# Substitutions in a nanobody against a ubiquitin-like domain

The target was a ubiquitin-like domain-containing protein from Eubacteriales, possibly a single domain of it: MKKIIITIVKKSRDESEEIRCDIEVPTEVRTDTLTKDIVQTLEGYCKKPMKADGGTGLYLCRREKALEPEKTFAENEVRNGDIILITEN

The starting binder was a nanobody of 120 residues: QVQLQESGGGLVQAGGSLRLSCAASGSNFEKLTLGWYRQAPGKQRELLASINSRGITSYADSVKDRFTISRDNAKNTVYLQINSLKPEDTAVYYCNSQYYGRLGVKVSYWGQGTQVTVSS

This is the structural model for those sequences.
Amino acid sequence: MKKIIITIVKKSRDESEEIRCDIEVPTEVRTDTLTKDIVQTLEGYCKKPMKADGGTGLYLCRREKALEPEKTFAENEVRNGDIILITEN
Amino acid sequence: QVQLQESGGGLVQAGGSLRLSCAASGSNFEKLTLGWYRQAPGKQRELLASINSRGITSYADSVKDRFTISRDNAKNTVYLQINSLKPEDTAVYYCNSQYYGRLGVKVSYWGQGTQVTVSS
Repeated sequence: MKKIIITIVKKSRDESEEIRCDIEVPTEVRTDTLTKDIVQTLEGYCKKPMKADGGTGLYLCRREKALEPEKTFAENEVRNGDIILITEN
Repeated sequence: QVQLQESGGGLVQAGGSLRLSCAASGSNFEKLTLGWYRQAPGKQRELLASINSRGITSYADSVKDRFTISRDNAKNTVYLQINSLKPEDTAVYYCNSQYYGRLGVKVSYWGQGTQVTVSS
């Protein structure tokens, strides 16, 4: 399974707090499925729960666009070293 | 906010010992795999020891008879006892925490490091 390292960032709604960490992720899993695992994994890591109310998406900073949920990271052209923002709708 | 803070480094004579500590906050410490790494000038960062959430330890061959990793979940702290120190052990020592997801996701976080200097 091909894996890459990205920087995942989540800011609080008022942007006073930020979670920023490097994560290793597979590139051949659909983005919608992977997003749920990323959020659940970050919740297991942190004391504070990360609320996901069904509108959670991922934004690829280098390409300035949201990842398409039915595509994999590879198909969304995510690369090693990219910064990905967790966004909420 | 997640933080890891190392302490216990310093200057020590060859043959001496130090106990490094890494205090964690903001994480579910009891669920983490904790590790100690070091980096000497001009060298790659190397893994020395790890301890998982069940208390199972692993060591690099270069240090396994001299270094001991342990954890105290009540204090959210991981330790590295470093004995029989040699000048080549001189490095910045880093604490690391890791947590694994189900689909190959791995989260990790690094402390800022503590300097260990071993004089001959």

The site on the target combined a strand, including Asp22, Ile23 and Glu24, with a helix running from Thr33 to Cys46. The nanobody's CDR3 loop paired with the strand and lay against the helix, while CDR1 met the helix's end around Tyr45. Numbering is sequential along each chain, without an antibody scheme.

All structures and binding effects here were computed, so however plausible, they remain predictions. Each trial altered the reference, meaning the best design up to that point.

## Trial 1: Gly101Ala

Gly101, in CDR3, only grazed the target's Asp37 and Thr41. With alanine there, predicted binding was far weaker, and no reliable pose emerged. Glycine can adopt backbone angles that other residues disfavor, so the loop may have needed it to turn. The starting design remained the reference.

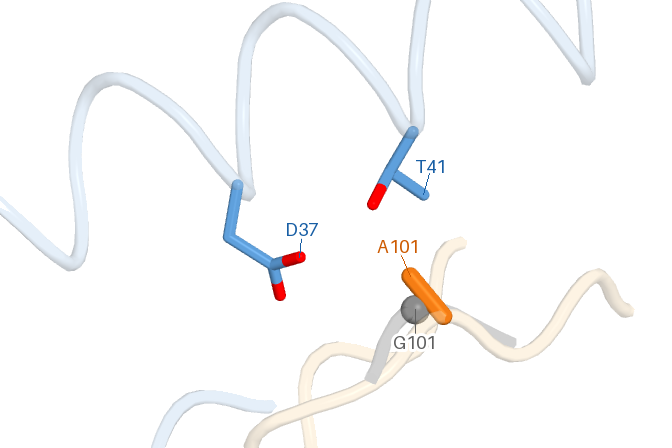
Gly101Ala near Asp37 and Thr41, with the old side chain in gray, the new one in orange and target residues in blue. Here and below, any dashes link polar atoms that lie close in one sampled model; the discussion ignores those that don't recur across predictions.

## Trial 2: Asn28Asp

Asn28, in CDR1, hydrogen-bonded to the target backbone at Gly44 and Cys46, and its own backbone bonded to that of Tyr45. The aspartate variant scored below the reference and was dropped.

Asp28 kept the Tyr45 bond and touched the target's Lys47, but lost the bonds to Gly44 and Cys46. The binder's Gly26 also lost its bond to Lys47. A helix's end exposes carbonyl oxygens, which probably favored an amide that donates hydrogen bonds over a carboxylate that cannot.

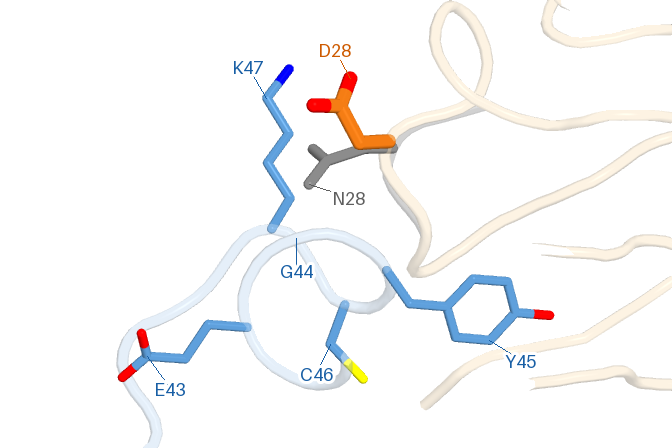
Asn28Asp beside target residues Gly44, Tyr45, Cys46 and Lys47.

## Trial 3: Lys106Arg

Lys106, in CDR3, held the target's Glu24 through a backbone hydrogen bond, packing and a salt bridge. Arginine left predicted binding essentially unchanged. It preserved these interactions, although the binder's Val107 lost touch with the target's Leu42. Either long, positive side chain apparently served, and lysine stayed.

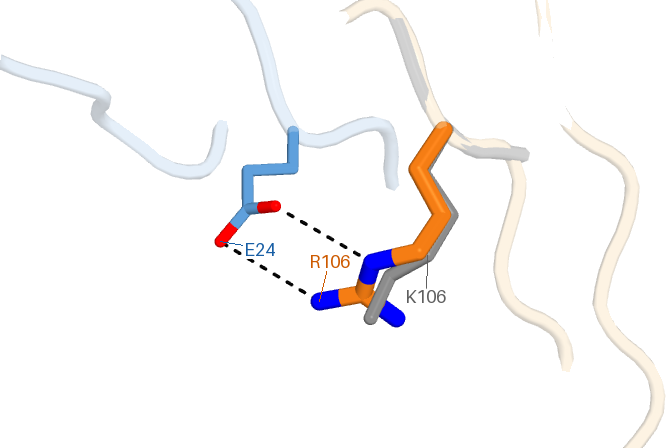
Lys106Arg next to the target's Glu24.

## Trial 4: Gly26Gln and Ser97Thr

Gly26, in CDR1, made a backbone hydrogen bond with the target's Lys47, and Ser97, in CDR3, hydrogen-bonded to Tyr45. The predicted effect of the pair was negative, so neither was kept.

Thr97 retained its bond, but Gln26 merely brushed Tyr45. The binder's Ser27 came away from Tyr45, and Asn28 lost its bonds to Tyr45 and Cys46. This suggests a disturbed CDR1, though the two substitutions could not be separated.

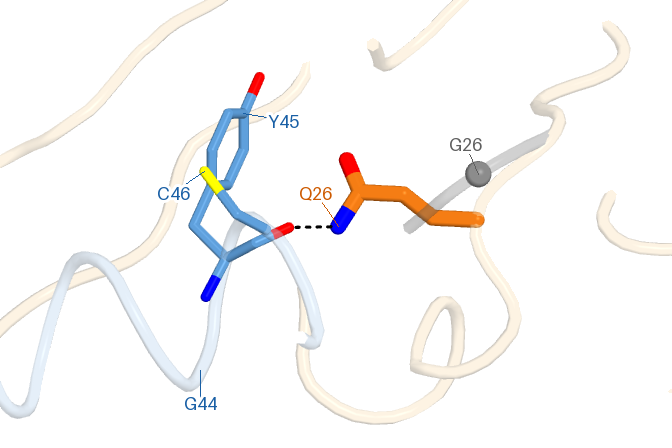
Gly26Gln near the target's Gly44, Tyr45 and Cys46, with the old binder laid onto the new pose.

## Trial 5: Ser97Gly and Val105Leu

Ser97 supplied a hydrogen bond to the target's Tyr45, while Val105, in CDR3, rested against Asp37, Ile38 and Thr41. With both replaced, the modelled interaction got weaker, and the reference stood.

Gly97 had no hydroxyl for that bond. Leu105 reached the target's Ile23, Val25 and Leu34 but left Thr41, and the binder's Arg102 and Leu103 lost their backbone bonds to Asp37. Either the missing hydroxyl or leucine's different shape could have been responsible.

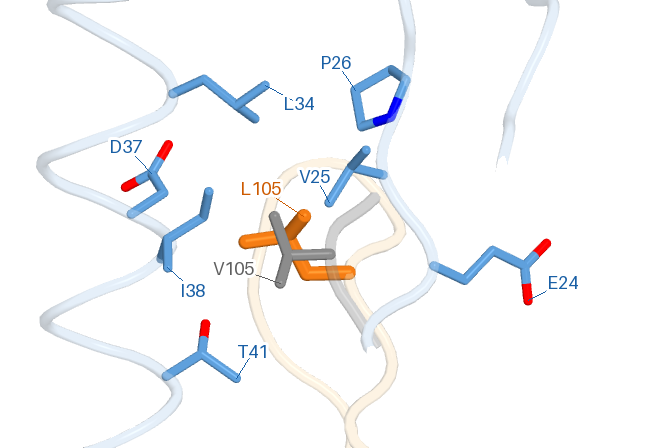
Val105Leu among target residues Val25, Leu34, Asp37, Ile38 and Thr41.

## Trial 6: Val105Asn

Here Val105, which lay against the target's Asp37, Ile38 and Thr41, was changed alone. The variant scored far below the reference and was discarded.

Asn105 touched the target's Ile23 and hydrogen-bonded to Asp37, but gave up Ile38 and Thr41. The groove between strand and helix was largely hydrophobic, so the new bond probably could not repay the cost of burying an amide.

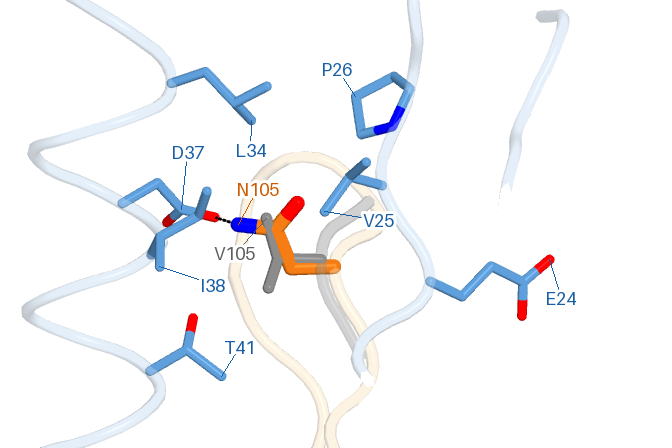
Val105Asn with the target's Leu34, Asp37, Ile38 and Thr41.

## Trial 7: Leu32Thr

Leu32, in CDR1, leaned on the target's Tyr45. Predicted binding was stronger with threonine, and this variant became the reference.

Thr32 still touched Tyr45, and the binder's Asn28 now packed against Tyr45 and Lys47. The smaller side chain may have let CDR1 settle differently around the ring. The bonds from Gly26 to the target's Lys47 and from Asn28 to Cys46 disappeared, so neither seemed essential.

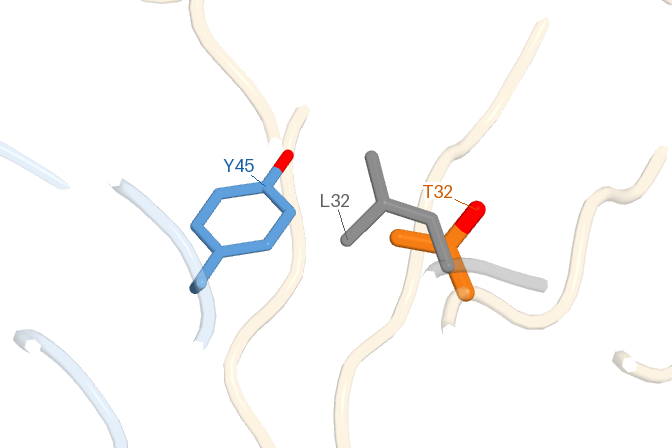
Leu32Thr against the target's Tyr45.

## Trial 8: Arg102Lys

Arg102, in CDR3, bonded to the target's Asp37 through its backbone. Lysine scored level with the reference and was not adopted. The bond persisted, as might be expected of a main-chain contact, and the positive charge was conserved.

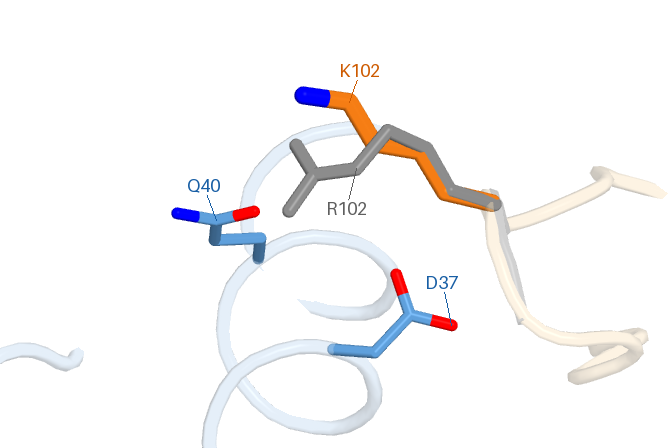
Arg102Lys near the target's Asp37 and Gln40.

## Trial 9: Gly26Phe

In the current reference, the binder's Gly26 only skimmed the target's Tyr45 and Cys46. Phenylalanine had a large negative predicted effect and was rejected.

Phe26 packed against Tyr45, but the binder's Ser27 lost its contact with that residue and Asn28 lost its backbone bond to it. Both losses had also accompanied Gln26, suggesting that a large side chain here displaced CDR1.

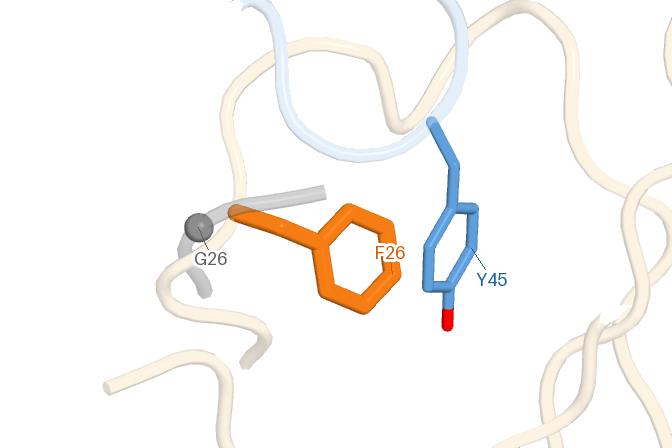
Gly26Phe beside the target's Tyr45.

## Trial 10: Gly104Ser

Gly104, in CDR3, made glancing contact with the target's Lys3, Glu24, Val25 and Pro26. The modelled interaction was about as strong with serine, so glycine stayed. Ser104 packed against Lys3, while the binder's Leu103 and Val105 lost a bond and a packing contact, respectively, with Asp37. Gain and loss may have cancelled.

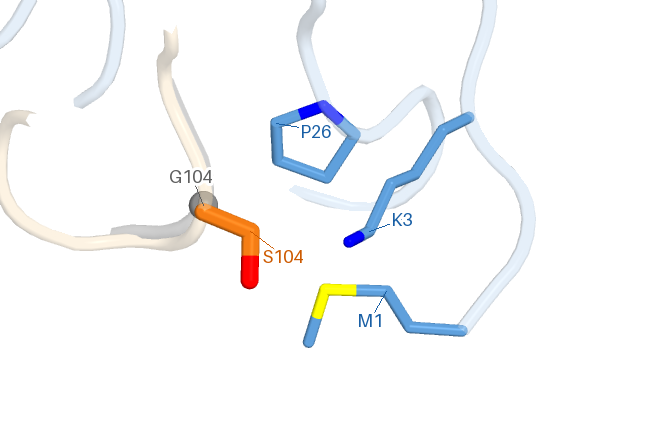
Gly104Ser near the target's Met1, Lys3 and Pro26.

## Trial 11: Val105Asp

Val105 still sat against the target's Asp37, Ile38 and Thr41. Aspartate made predicted binding much weaker and was not kept. No dependable pose was found, but burying a negative charge in a hydrophobic groove beside the target's own Asp37 would likely be costly.

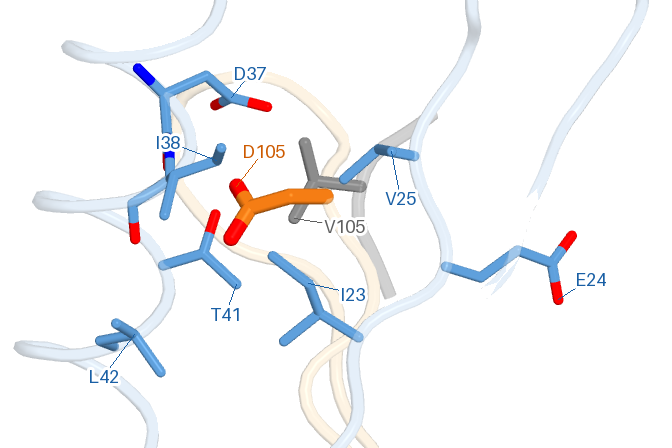
Val105Asp, laid onto the earlier design's pose, among the target's Ile23, Asp37, Ile38 and Thr41.

## Trial 12: Tyr99Ile

Tyr99, in CDR3, covered the target's Thr41, Gly44 and Tyr45. The isoleucine variant scored below the reference, which was retained.

Ile99 reached only Tyr45, and new contacts elsewhere, including the binder's Tyr109 with the target's Cys21, did not compensate. A broad ring probably suited the flat patch that Gly44 left on the helix better than a short, branched chain.

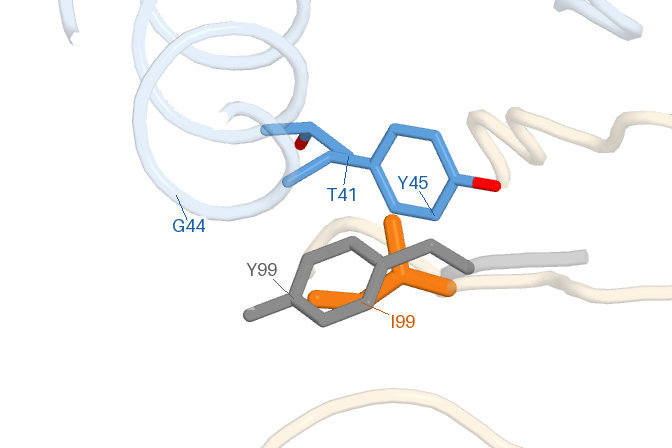
Tyr99Ile facing the target's Thr41, Gly44 and Tyr45.

## Trial 13: Val105Ile and Ser108Thr

Val105 touched the target's Asp37, Ile38 and Thr41, and Ser108, also in CDR3, paired backbone to backbone with Asp22. The modelled interaction got stronger, and both substitutions entered the reference.

Ile105 kept valine's contacts and added the target's Ile23 and Leu34, while Thr108 preserved the pairing. The binder's Arg102 and Leu103 lost their bonds to Asp37. Isoleucine may have filled the groove better, and threonine generally favors strands, but neither could be credited alone.

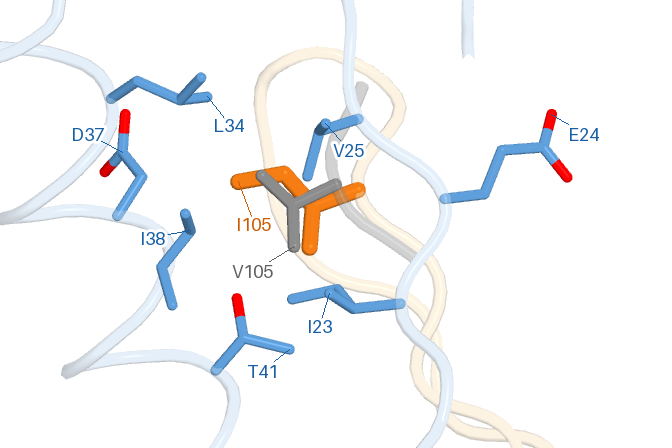
Val105Ile among the target's Ile23, Leu34, Asp37, Ile38 and Thr41.

## Trial 14: Ser27Tyr and Asn28Asp

In CDR1, Ser27 touched the target's Tyr45, while Asn28 bonded to the backbone of Gly44 and Tyr45 and packed against Tyr45 and Lys47. Predicted binding fell far below that of the reference, and the pair was dropped.

Tyr27 still touched Tyr45, but Asp28 lost the Gly44 bond and its packing on Tyr45, and the binder's Val2 also left Tyr45. Aspartate had been unfavorable alone in trial 2, so it probably contributed again. Tyrosine's share remained unknown.

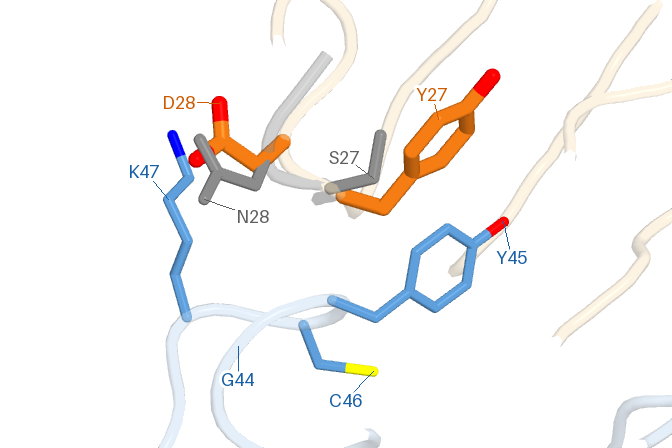
Ser27Tyr and Asn28Asp near the target's Gly44, Tyr45, Cys46 and Lys47.

## Trial 15: Thr108Arg

The binder's Thr108 paired with the backbone of the target's Asp22. The predicted effect of arginine was neutral, and threonine stayed.

Arg108 kept the pairing and added a salt bridge to the target's Glu24, but the binder's Ile105 lost contact with Ile23, and Tyr109 with Tyr45. The bridge may have been worth little because the binder's Lys106 already engaged Glu24, or the lost packing may have offset it.

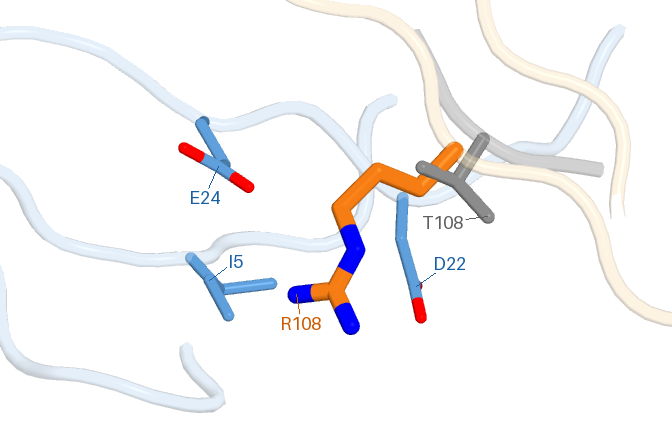
Thr108Arg beside the target's Ile5, Asp22 and Glu24.

## Trial 16: Ile105Trp

Ile105 occupied the groove formed by the target's Ile23, Leu34, Asp37, Ile38 and Thr41. With tryptophan, the modelled interaction got much weaker, so isoleucine remained.

Trp105 kept all those contacts, reached Val25 and hydrogen-bonded to Asp37. The contacts alone did not explain the result, though the rigid ring may have been too bulky to fit without strain.

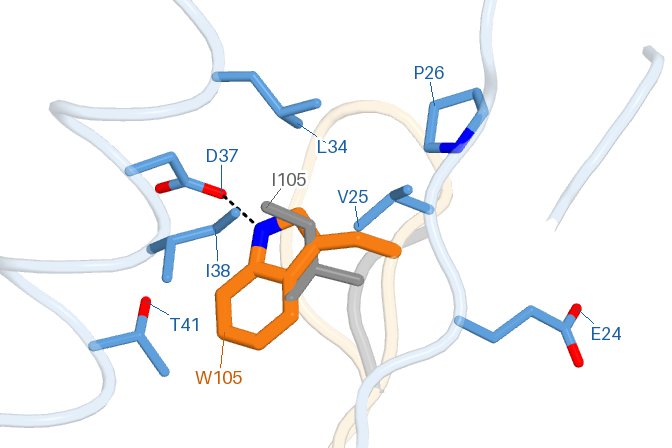
Ile105Trp among the target's Val25, Leu34, Asp37, Ile38 and Thr41.

## Trial 17: Val107Leu

Val107, in CDR3, nestled against the target's Cys21, Ile23, Leu42 and Tyr45. The predicted effect of leucine was positive, and it was carried forward.

Leu107 kept those contacts and added Thr41. The binder's Gly104 gained a backbone bond to the target's Lys3, while Ile105 lost touch with Ile23. The longer side chain probably filled this hydrophobic pocket more completely.

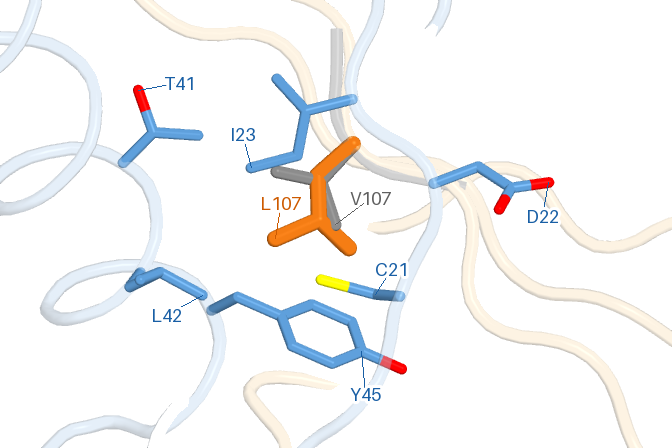
Val107Leu among the target's Cys21, Ile23, Thr41, Leu42 and Tyr45.

## The final design

The best design carried Leu32Thr, Val105Ile, Val107Leu and Ser108Thr. It scored far above the start, with a confidently predicted interface.

Its sequence was: QVQLQESGGGLVQAGGSLRLSCAASGSNFEKTTLGWYRQAPGKQRELLASINSRGITSYADSVKDRFTISRDNAKNTVYLQINSLKPEDTAVYYCNSQYYGRLGIKLTYWGQGTQVTVSS

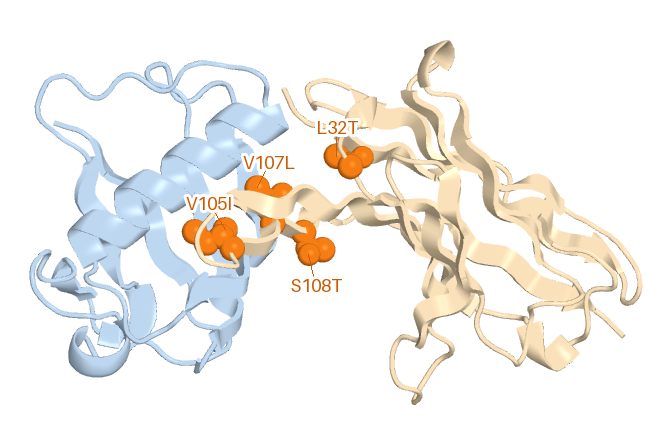
The final complex, with the target in pale blue, the binder in pale orange and side chains that differ from the start as orange spheres.

## What this target wants from a binder

The predictions favor a CDR3 that pairs with the target's strand and fills the neighboring groove with medium-sized aliphatic side chains. The best combination had isoleucine at binder position 105 and leucine at 107. Positions 106 and 108 supplied backbone bonds to the target's Glu24 and Asp22, with lysine or arginine serving equally at 106.

Around the target's Tyr45, the predictions favor asparagine at binder position 28 to bond with the helix's end, threonine over leucine at 32, and tyrosine over isoleucine at 99. Ser97 also hydrogen-bonded there, though it was never changed alone.

They argue against polar, acidic or very bulky residues at binder position 105, against aspartate at 28, and against replacing Gly26 or Gly101. Added contacts were no guarantee of stronger predicted binding, which seemed to depend more on side chains fitting the site without disturbing their loops.